Editing a nanobody against ribonuclease VapC

The target is ribonuclease VapC from an Omnitrophica bacterium: MIVLDTHVLIWLALIPGNLSKTASARISEESLAISAIAFLEIGHLLRKGRLKISATLTEFVNSLIETYEIEVIPLTPEIVEISIALLPEVNADPADRIIAASAIYLNAPLVTKDKNLRKAKIVSTVW

The starting nanobody, numbered sequentially along its chain: DVQLVESGGGLVQPGGSLRLSCAASESISSSDTMAWYRQGPGEQRELVAVITGGGRAFYADSVKGRFTISRDNAKNMVYLLMSNLRPEDTAVYYCNRGGRDPWGQGTQVTVSS

Here is the predicted structure of the unmutated complex.
Amino acid sequence: MIVLDTHVLIWLALIPGNLSKTASARISEESLAISAIAFLEIGHLLRKGRLKISATLTEFVNSLIETYEIEVIPLTPEIVEISIALLPEVNADPADRIIAASAIYLNAPLVTKDKNLRKAKIVSTVW
Amino acid sequence: DVQLVESGGGLVQPGGSLRLSCAASESISSSDTMAWYRQGPGEQRELVAVITGGGRAFYADSVKGRFTISRDNAKNMVYLLMSNLRPEDTAVYYCNRGGRDPWGQGTQVTVSS
């Protein structure tokens, strides 16, 4: 099992050429998970016009989950506790902290391009 | 605020063991997330282990299977049992309530042959 960050999910759907060779290979070989917080992030990108698609948020997300058999990880109190313990210098964005905490909770690698997360020792990363 | 005092550090050979202790100046709520952090020479402070209010423990990949975090709320204590220590485990170790101020002075662990 591997956890995708929000941008990796978007690239998988829309611009697979943005994925590294390593990330693309692992995505094809492993079961996939995403944090439910990724839906909030996609919604914000749509609202701000930074992501443009012809479908609704619901249609886009449900299609990806179904197509790739993605496990959706809920925002649980235990995941929040882990996210609070992450130091701000390593992961200042609340959504990124939740995503990293979800990967820690699952004992699973996180597929991310983010340099700060890739330098952090608390979570295994793939890029 | 709660004062936290770390102890139990020292000089140890590779493969050795240490037990770190963290004493709180007042009661730690059973709902508080407690954690151990470490800072090596010239490095940023990093999370090592977390124990949630529910009592579940989570670990950095580099210490899994070697370190154990535990808590004794009746004694206002948090522990870090470290085994099979490696030179890269050399750091000042800090106990904290989920990364919040204030921080203690920490306890030095040095792993050297």

All structures and binding effects here are predicted by computer, not measured in a lab.

1. Thr33Val + Gly98Glu. In the starting design, our first template, CDR1's Thr33 hydrogen-bonds to and packs against the target's Glu81, while CDR3's Gly98 grazes the target's Ile84 and Ala85. The pair is expected to hurt, and no reliable binding pose emerges. Valine lacks threonine's hydroxyl and glutamate puts a charge near nonpolar side chains, so either could be responsible.

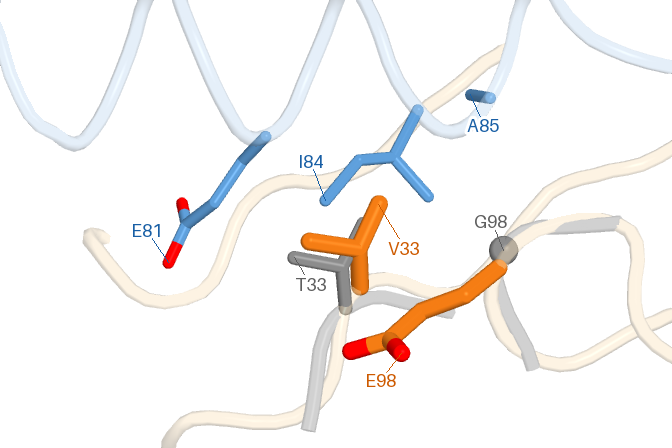
Thr33Val + Gly98Glu near Glu81, Ile84 and Ala85, with old side chains gray, new ones orange and target residues blue. Only one of the repeated predictions is pictured each time, with dashes for its possible hydrogen bonds; some don't hold up in repeat predictions, and the text doesn't count them.

2. Gly53Ser. This CDR2 glycine has no lasting contact with the target. With serine, predicted affinity rises, and the mutant becomes the template. Ser53 hydrogen-bonds to the target's Glu81 through both backbone and side chain, probably because a small hydroxyl donor suits that carboxylate.

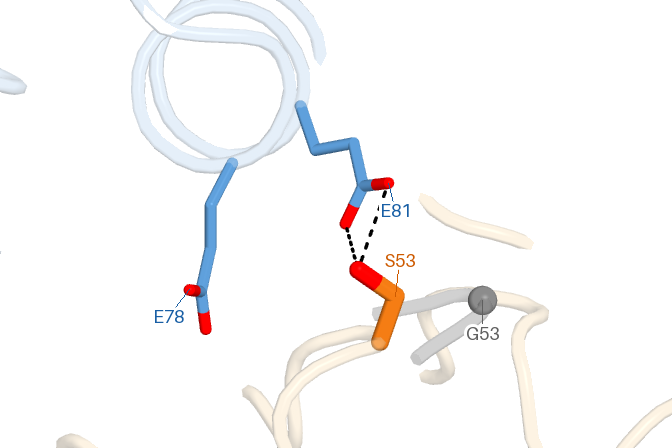
Gly53Ser with the target's Glu78 and Glu81.

3. Phe58Gly. Phe58, in CDR2, lies against the target's Ile82, Ile104 and Tyr105. The modelled interaction is about as strong without the ring, and the template stays. Gly58 only brushes the target's Ile104 and Ile122, and the contacts don't explain why losing so much packing costs so little.

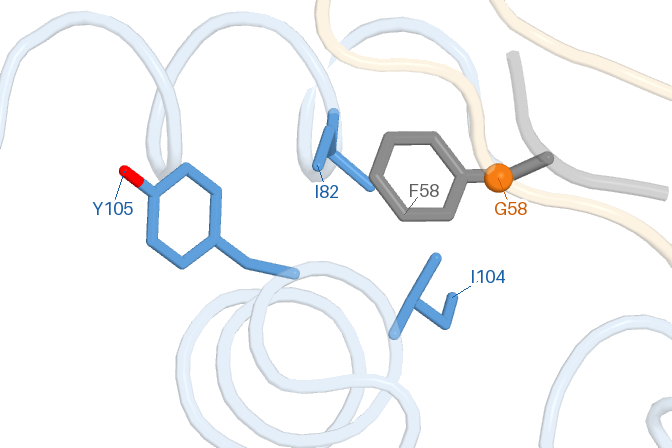
Phe58Gly with the target's Ile82, Ile104 and Tyr105.

4. Gly54His + Phe58Leu. CDR2's Gly54 just reaches the target's Glu78, and Phe58 covers its Ile82, Ile104 and Tyr105. The modelled interface deteriorates, leaving the pose uncertain. Since glycine is tolerated at 58, a bulky histidine at 54 is a reasonable suspect, though leucine's branched shape could also fit poorly.

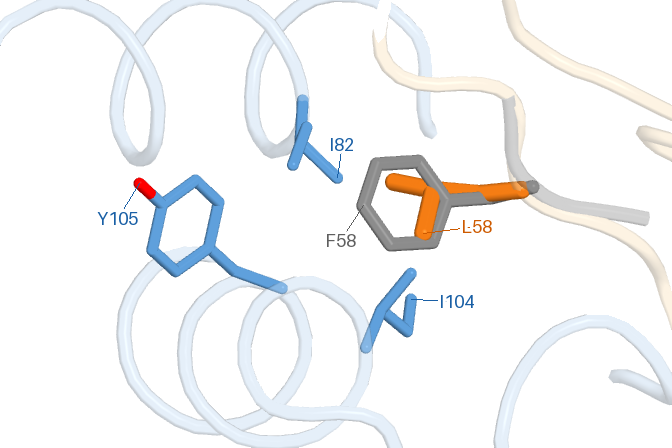
Phe58Leu with the target's Ile82, Ile104 and Tyr105.

5. Arg56Lys. In the current template, CDR2's Arg56 makes only glancing contact with the target's Tyr105. Predicted affinity hardly moves, so arginine stays. Lys56 packs against the target's Glu78, and one long, positive side chain seems as good as the other beside this acid.

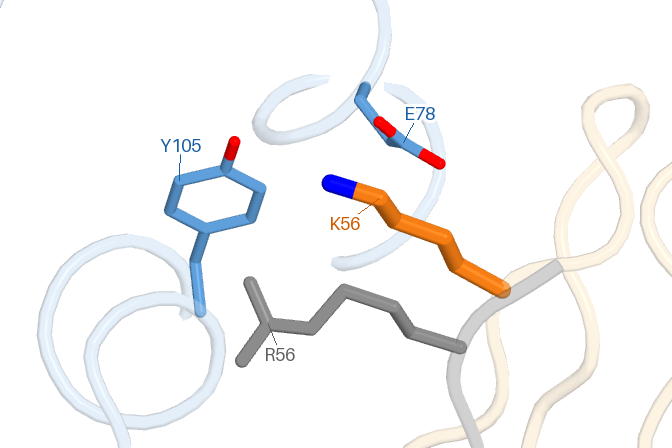
Arg56Lys with the target's Glu78 and Tyr105.

6. Thr33Asn + Gly54Ser. The binder's Thr33 is hydrogen-bonded to the target's Glu81, and Gly54 skims its Glu78. This mutant is expected to be a much weaker binder, and the model cannot place it with confidence. Asparagine is polar but may not reproduce threonine's geometry, although the pairing hides each edit's share.

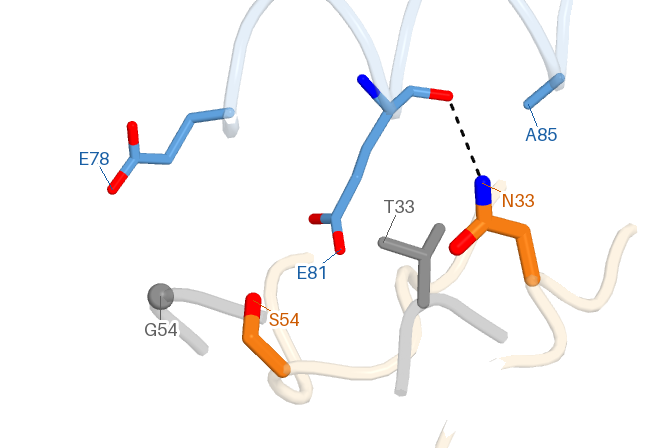
Thr33Asn + Gly54Ser with the target's Glu78, Glu81 and Ala85.

7. Phe58Tyr. The binder's Phe58 rests on the patch formed by the target's Ile82, Ile104 and Tyr105. The modelled interface improves, and Tyr58 joins Ser53 in the template. The ring keeps its packing and now also touches and hydrogen-bonds to the target's Glu78. The added hydroxyl probably earns the gain by reaching an acid at the patch's edge.

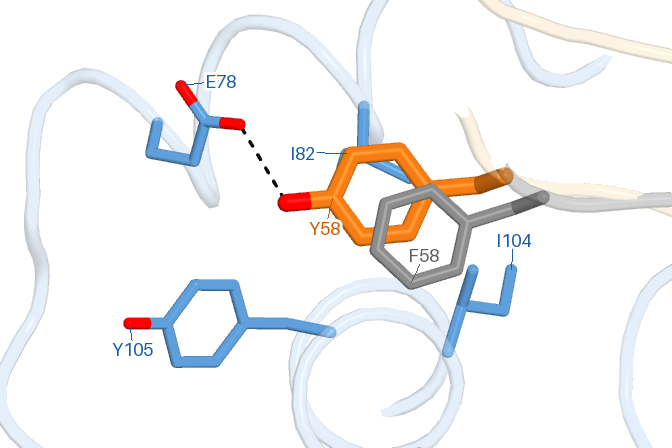
Phe58Tyr with the target's Glu78, Ile82, Ile104 and Tyr105.

8. Thr52Ile + Ser53Gly. CDR2's Thr52 hydrogen-bonds to the target's Glu78 and packs against both Glu78 and Glu81, while Ser53 bonds to Glu81. Predicted affinity falls. Ile52 retains the packing and Gly53 the backbone bond, but the side-chain hydrogen bonds vanish, and the binder's Tyr58 loses hold of Glu78. Packing alone appears a poor substitute for hydroxyls here.

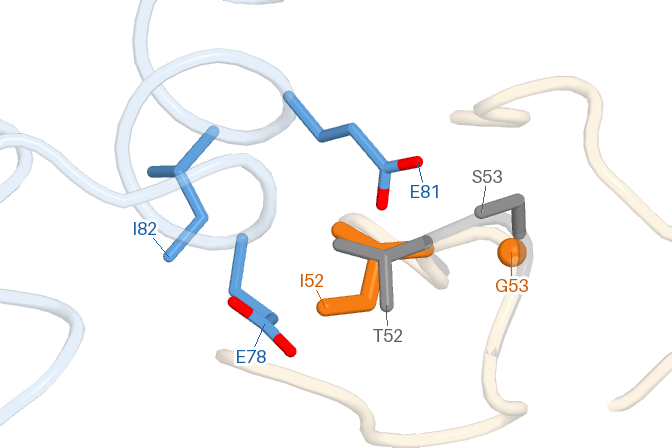
Thr52Ile + Ser53Gly with the target's Glu78, Glu81 and Ile82.

9. Thr52Arg + Gly99Leu. The binder's Thr52 sits against the target's Glu78 and Glu81, and CDR3's Gly99 lightly touches its Leu87. Together the edits are expected to hurt badly, and no dependable pose remains. Arginine complements the acids in charge but may be too long for threonine's place; the leucine could also contribute.

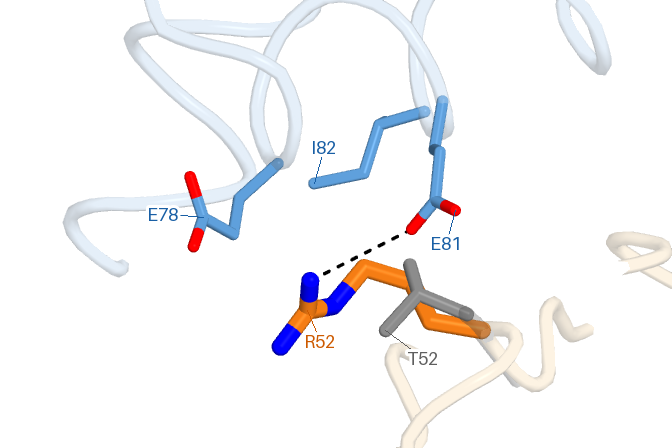
Thr52Arg with the target's Glu78, Glu81 and Ile82.

10. Ser53Asp. The binder's Ser53 uses its backbone and hydroxyl to hydrogen-bond to the target's Glu81. The modelled interaction gets far weaker. Asp53 keeps the backbone bond and packs against Glu81, but replaces a donor with a negative charge right beside another, making repulsion the likely cause.

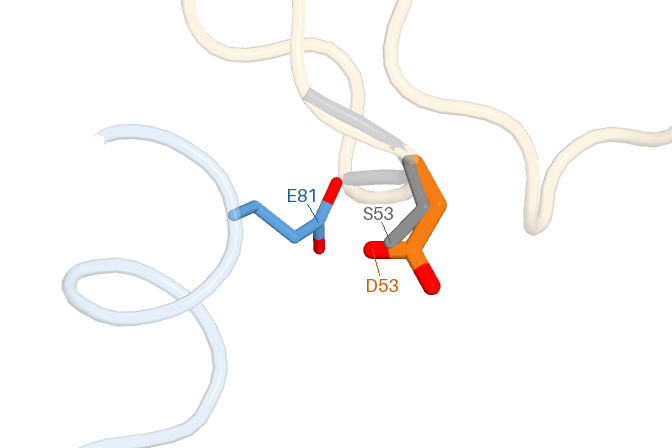
Ser53Asp with the target's Glu81.

11. Arg56Thr. The binder's Arg56 now brushes the target's Glu78 and Tyr105. The mutant is expected to be a weaker binder. Thr56 does hydrogen-bond to Glu78, but framework Glu46 loses its salt bridge to the target's Lys121, and the binder's Tyr58 comes off the target's Ile104. A long, positive side chain may help hold the overall pose, which would fit the tolerance for lysine.

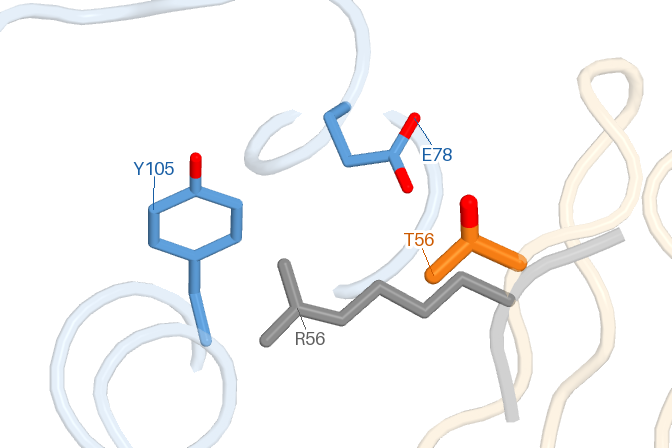
Arg56Thr with the target's Glu78 and Tyr105.

12. Tyr59Ile + Gly99Leu. CDR2's Tyr59 has only a faint contact with the target's Ile122, as does CDR3's Gly99 with its Leu87. Predicted affinity falls steeply, and the pose becomes unreliable. Such light contacts don't explain the drop. Leu99 has now appeared in two large setbacks, but never alone.

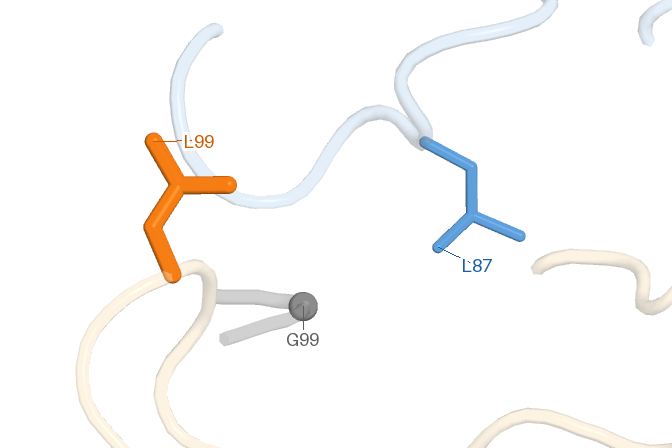
Gly99Leu laid onto the template's pose, with the target's Leu87.

13. Tyr58Phe + Gly98Ser. The binder's Tyr58 bonds to the target's Glu78 and covers its Ile82, Ile104 and Tyr105; Gly98 grazes its Ile84 and Ala85. The modelled interface deteriorates. Phe58 loses the hydrogen bond and the Ile104 contact, while Ser98 packs on Ile84. The binder's Arg56 gains a salt bridge to Glu78 and its Asp61 meets the target's Ser124, but its Glu46 loses the bridge to Lys121. The missing tyrosine hydroxyl is a plausible cause, given mutant 7, though serine may add to it.

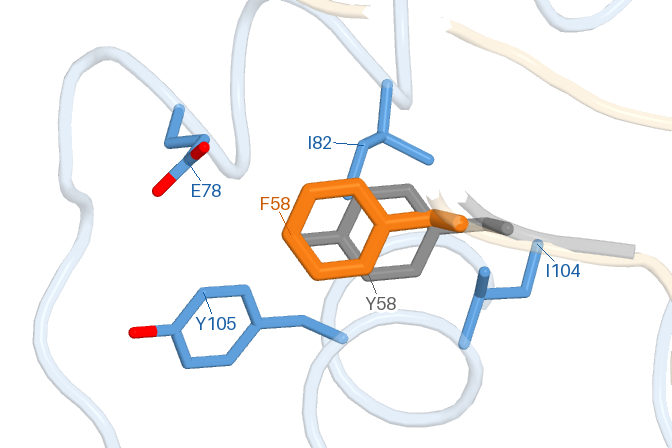
Tyr58Phe with the target's Glu78, Ile82, Ile104 and Tyr105.

14. Gly98Leu. The binder's Gly98 lies just within reach of the target's Ile84 and Ala85. On its own, this edit is expected to hurt a great deal. Leu98 scarcely meets Ile84, and the binder's Val50 loses its packing on Ala85. Every mutant with a side chain at 98 has fared worse, suggesting that CDR3 needs glycine's small size or backbone freedom.

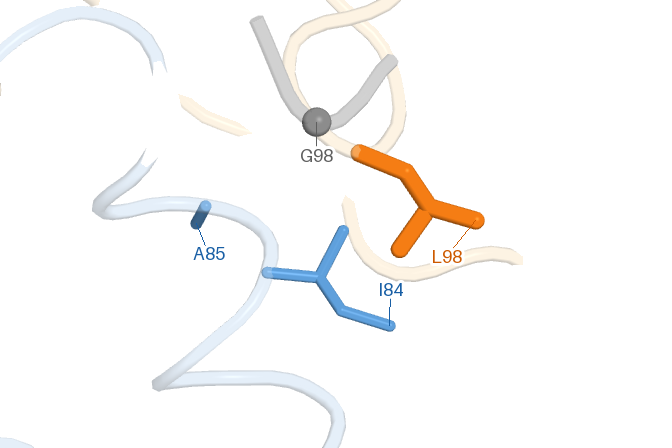
Gly98Leu with the target's Ile84 and Ala85.

15. Ser31Glu + Gly54Ser. Neither CDR1's Ser31 nor CDR2's Gly54 holds a steady target contact in this template. The modelled interaction gets stronger, and both edits enter the template. Ser54 hydrogen-bonds to the target's Glu78, while Glu31 stays off the interface. CDR1's contacts shift too: Asp32 packs against the target's Glu81 despite their like charges, and Thr33 bonds to that residue's backbone instead of its side chain. Ser54 offers the simpler explanation, but it is never tested alone and was part of mutant 6's setback.

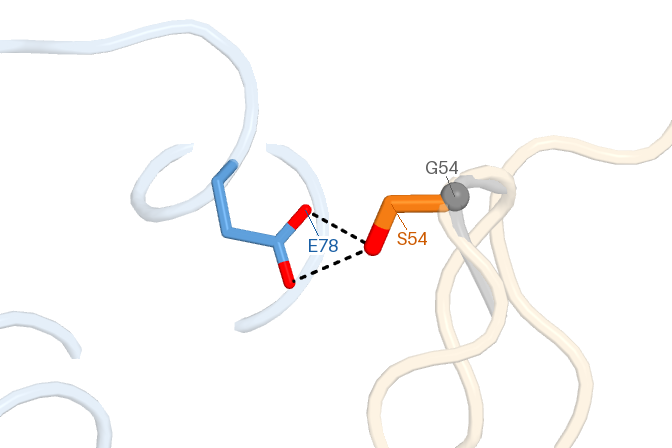
Gly54Ser with the target's Glu78.

16. Asp32Arg + Ser53Ile. The binder's Asp32 sits close to the target's like-charged Glu81, to which Ser53 is hydrogen-bonded. The result is expected to be a far weaker binder, with no trustworthy pose. Arginine should relieve the repulsion, but isoleucine removes a hydroxyl, and both add bulk that may crowd Glu81.

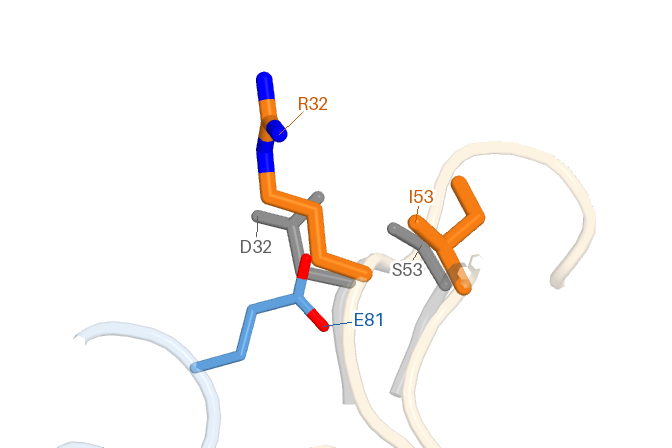
Asp32Arg + Ser53Ile with the target's Glu81.

17. Ser53Thr. The binder's Ser53 again starts with backbone and side-chain bonds to the target's Glu81. Predicted affinity falls. Thr53 preserves those bonds and adds packing, yet the binder's Asp32 leaves Glu81 and Thr33 switches back from its backbone to its side chain. The extra methyl may disturb the neighbouring CDR1, so size seems to matter along with the hydroxyl.

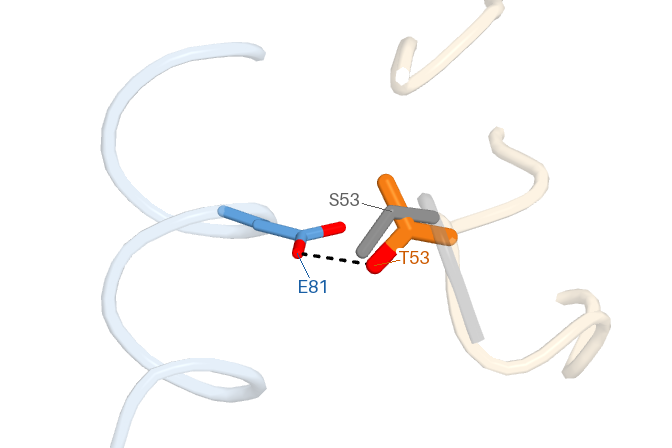
Ser53Thr with the target's Glu81.

18. Asp32Asn + Gly99Tyr. The binder's Asp32 presses against the target's Glu81, and Gly99 skims its Leu87. The modelled interface is essentially no better or worse, so the template stands. Asn32 keeps the packing without the charge clash, and Tyr99 lies on the target's Leu87 and Pro88. The binder's Thr33 and Thr52 pick up the target's Ile84 and Ile82 respectively, but framework Trp103 loses Leu87. Gains and losses may cancel, and bulk at 99 is evidently not always harmful.

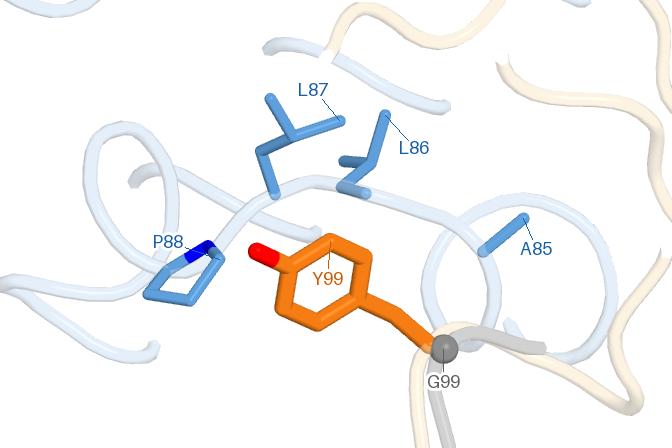
Gly99Tyr with the target's Ala85, Leu86, Leu87 and Pro88.

The best design is mutant 15, carrying Ser31Glu + Gly53Ser + Gly54Ser + Phe58Tyr. It has a confidently modelled interface and is expected to be a much stronger binder than the starting nanobody.

Its sequence: DVQLVESGGGLVQPGGSLRLSCAASESISSEDTMAWYRQGPGEQRELVAVITSSGRAYYADSVKGRFTISRDNAKNMVYLLMSNLRPEDTAVYYCNRGGRDPWGQGTQVTVSS

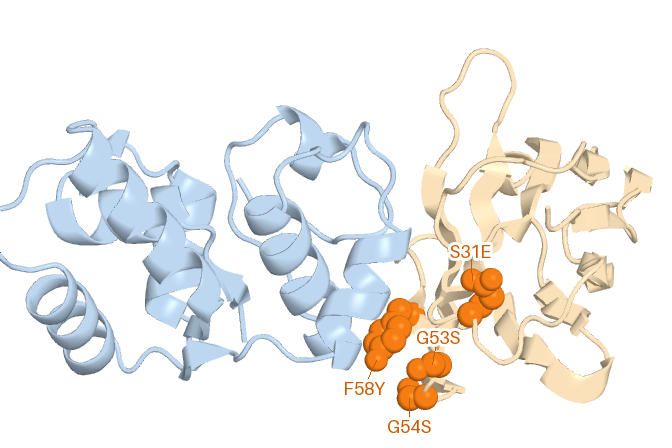
The final complex, with the target pale blue, the binder pale orange and side chains that differ from the start as orange spheres.

What does this target want? Above all, the predictions favor hydroxyl groups facing its helical Glu78 and Glu81. The binder's Thr52, Ser54 and Tyr58 hydrogen-bond to Glu78, Ser53 to Glu81, and Thr33 to Glu81's backbone. Serine is the best residue tried at 53, and tyrosine at 58, where the ring also covers the target's Ile82, Ile104 and Tyr105. Position 56 does best with arginine or lysine, and 98 with glycine.

The framework supplies much of the remaining modelled interface, though no edit tests it. The binder's Tyr37, Arg45 and Trp103 pack around the target's Leu87, and its Leu47, Val50 and Ala60 cover the nonpolar stretch of Ala85, Leu86 and Ile122. Binder Glu46 forms a salt bridge with target Lys121, while binder Asp61 and Lys64 hydrogen-bond to target Ser124 and Asn107 respectively.

The predictions argue most clearly against an acid or a branched side chain at binder position 53, threonine at 56 and leucine at 98. Replacing Thr33 or Thr52, or putting leucine at 99, also looks risky, though that evidence comes only from paired edits. They favor a new contact when it leaves the existing ones in place.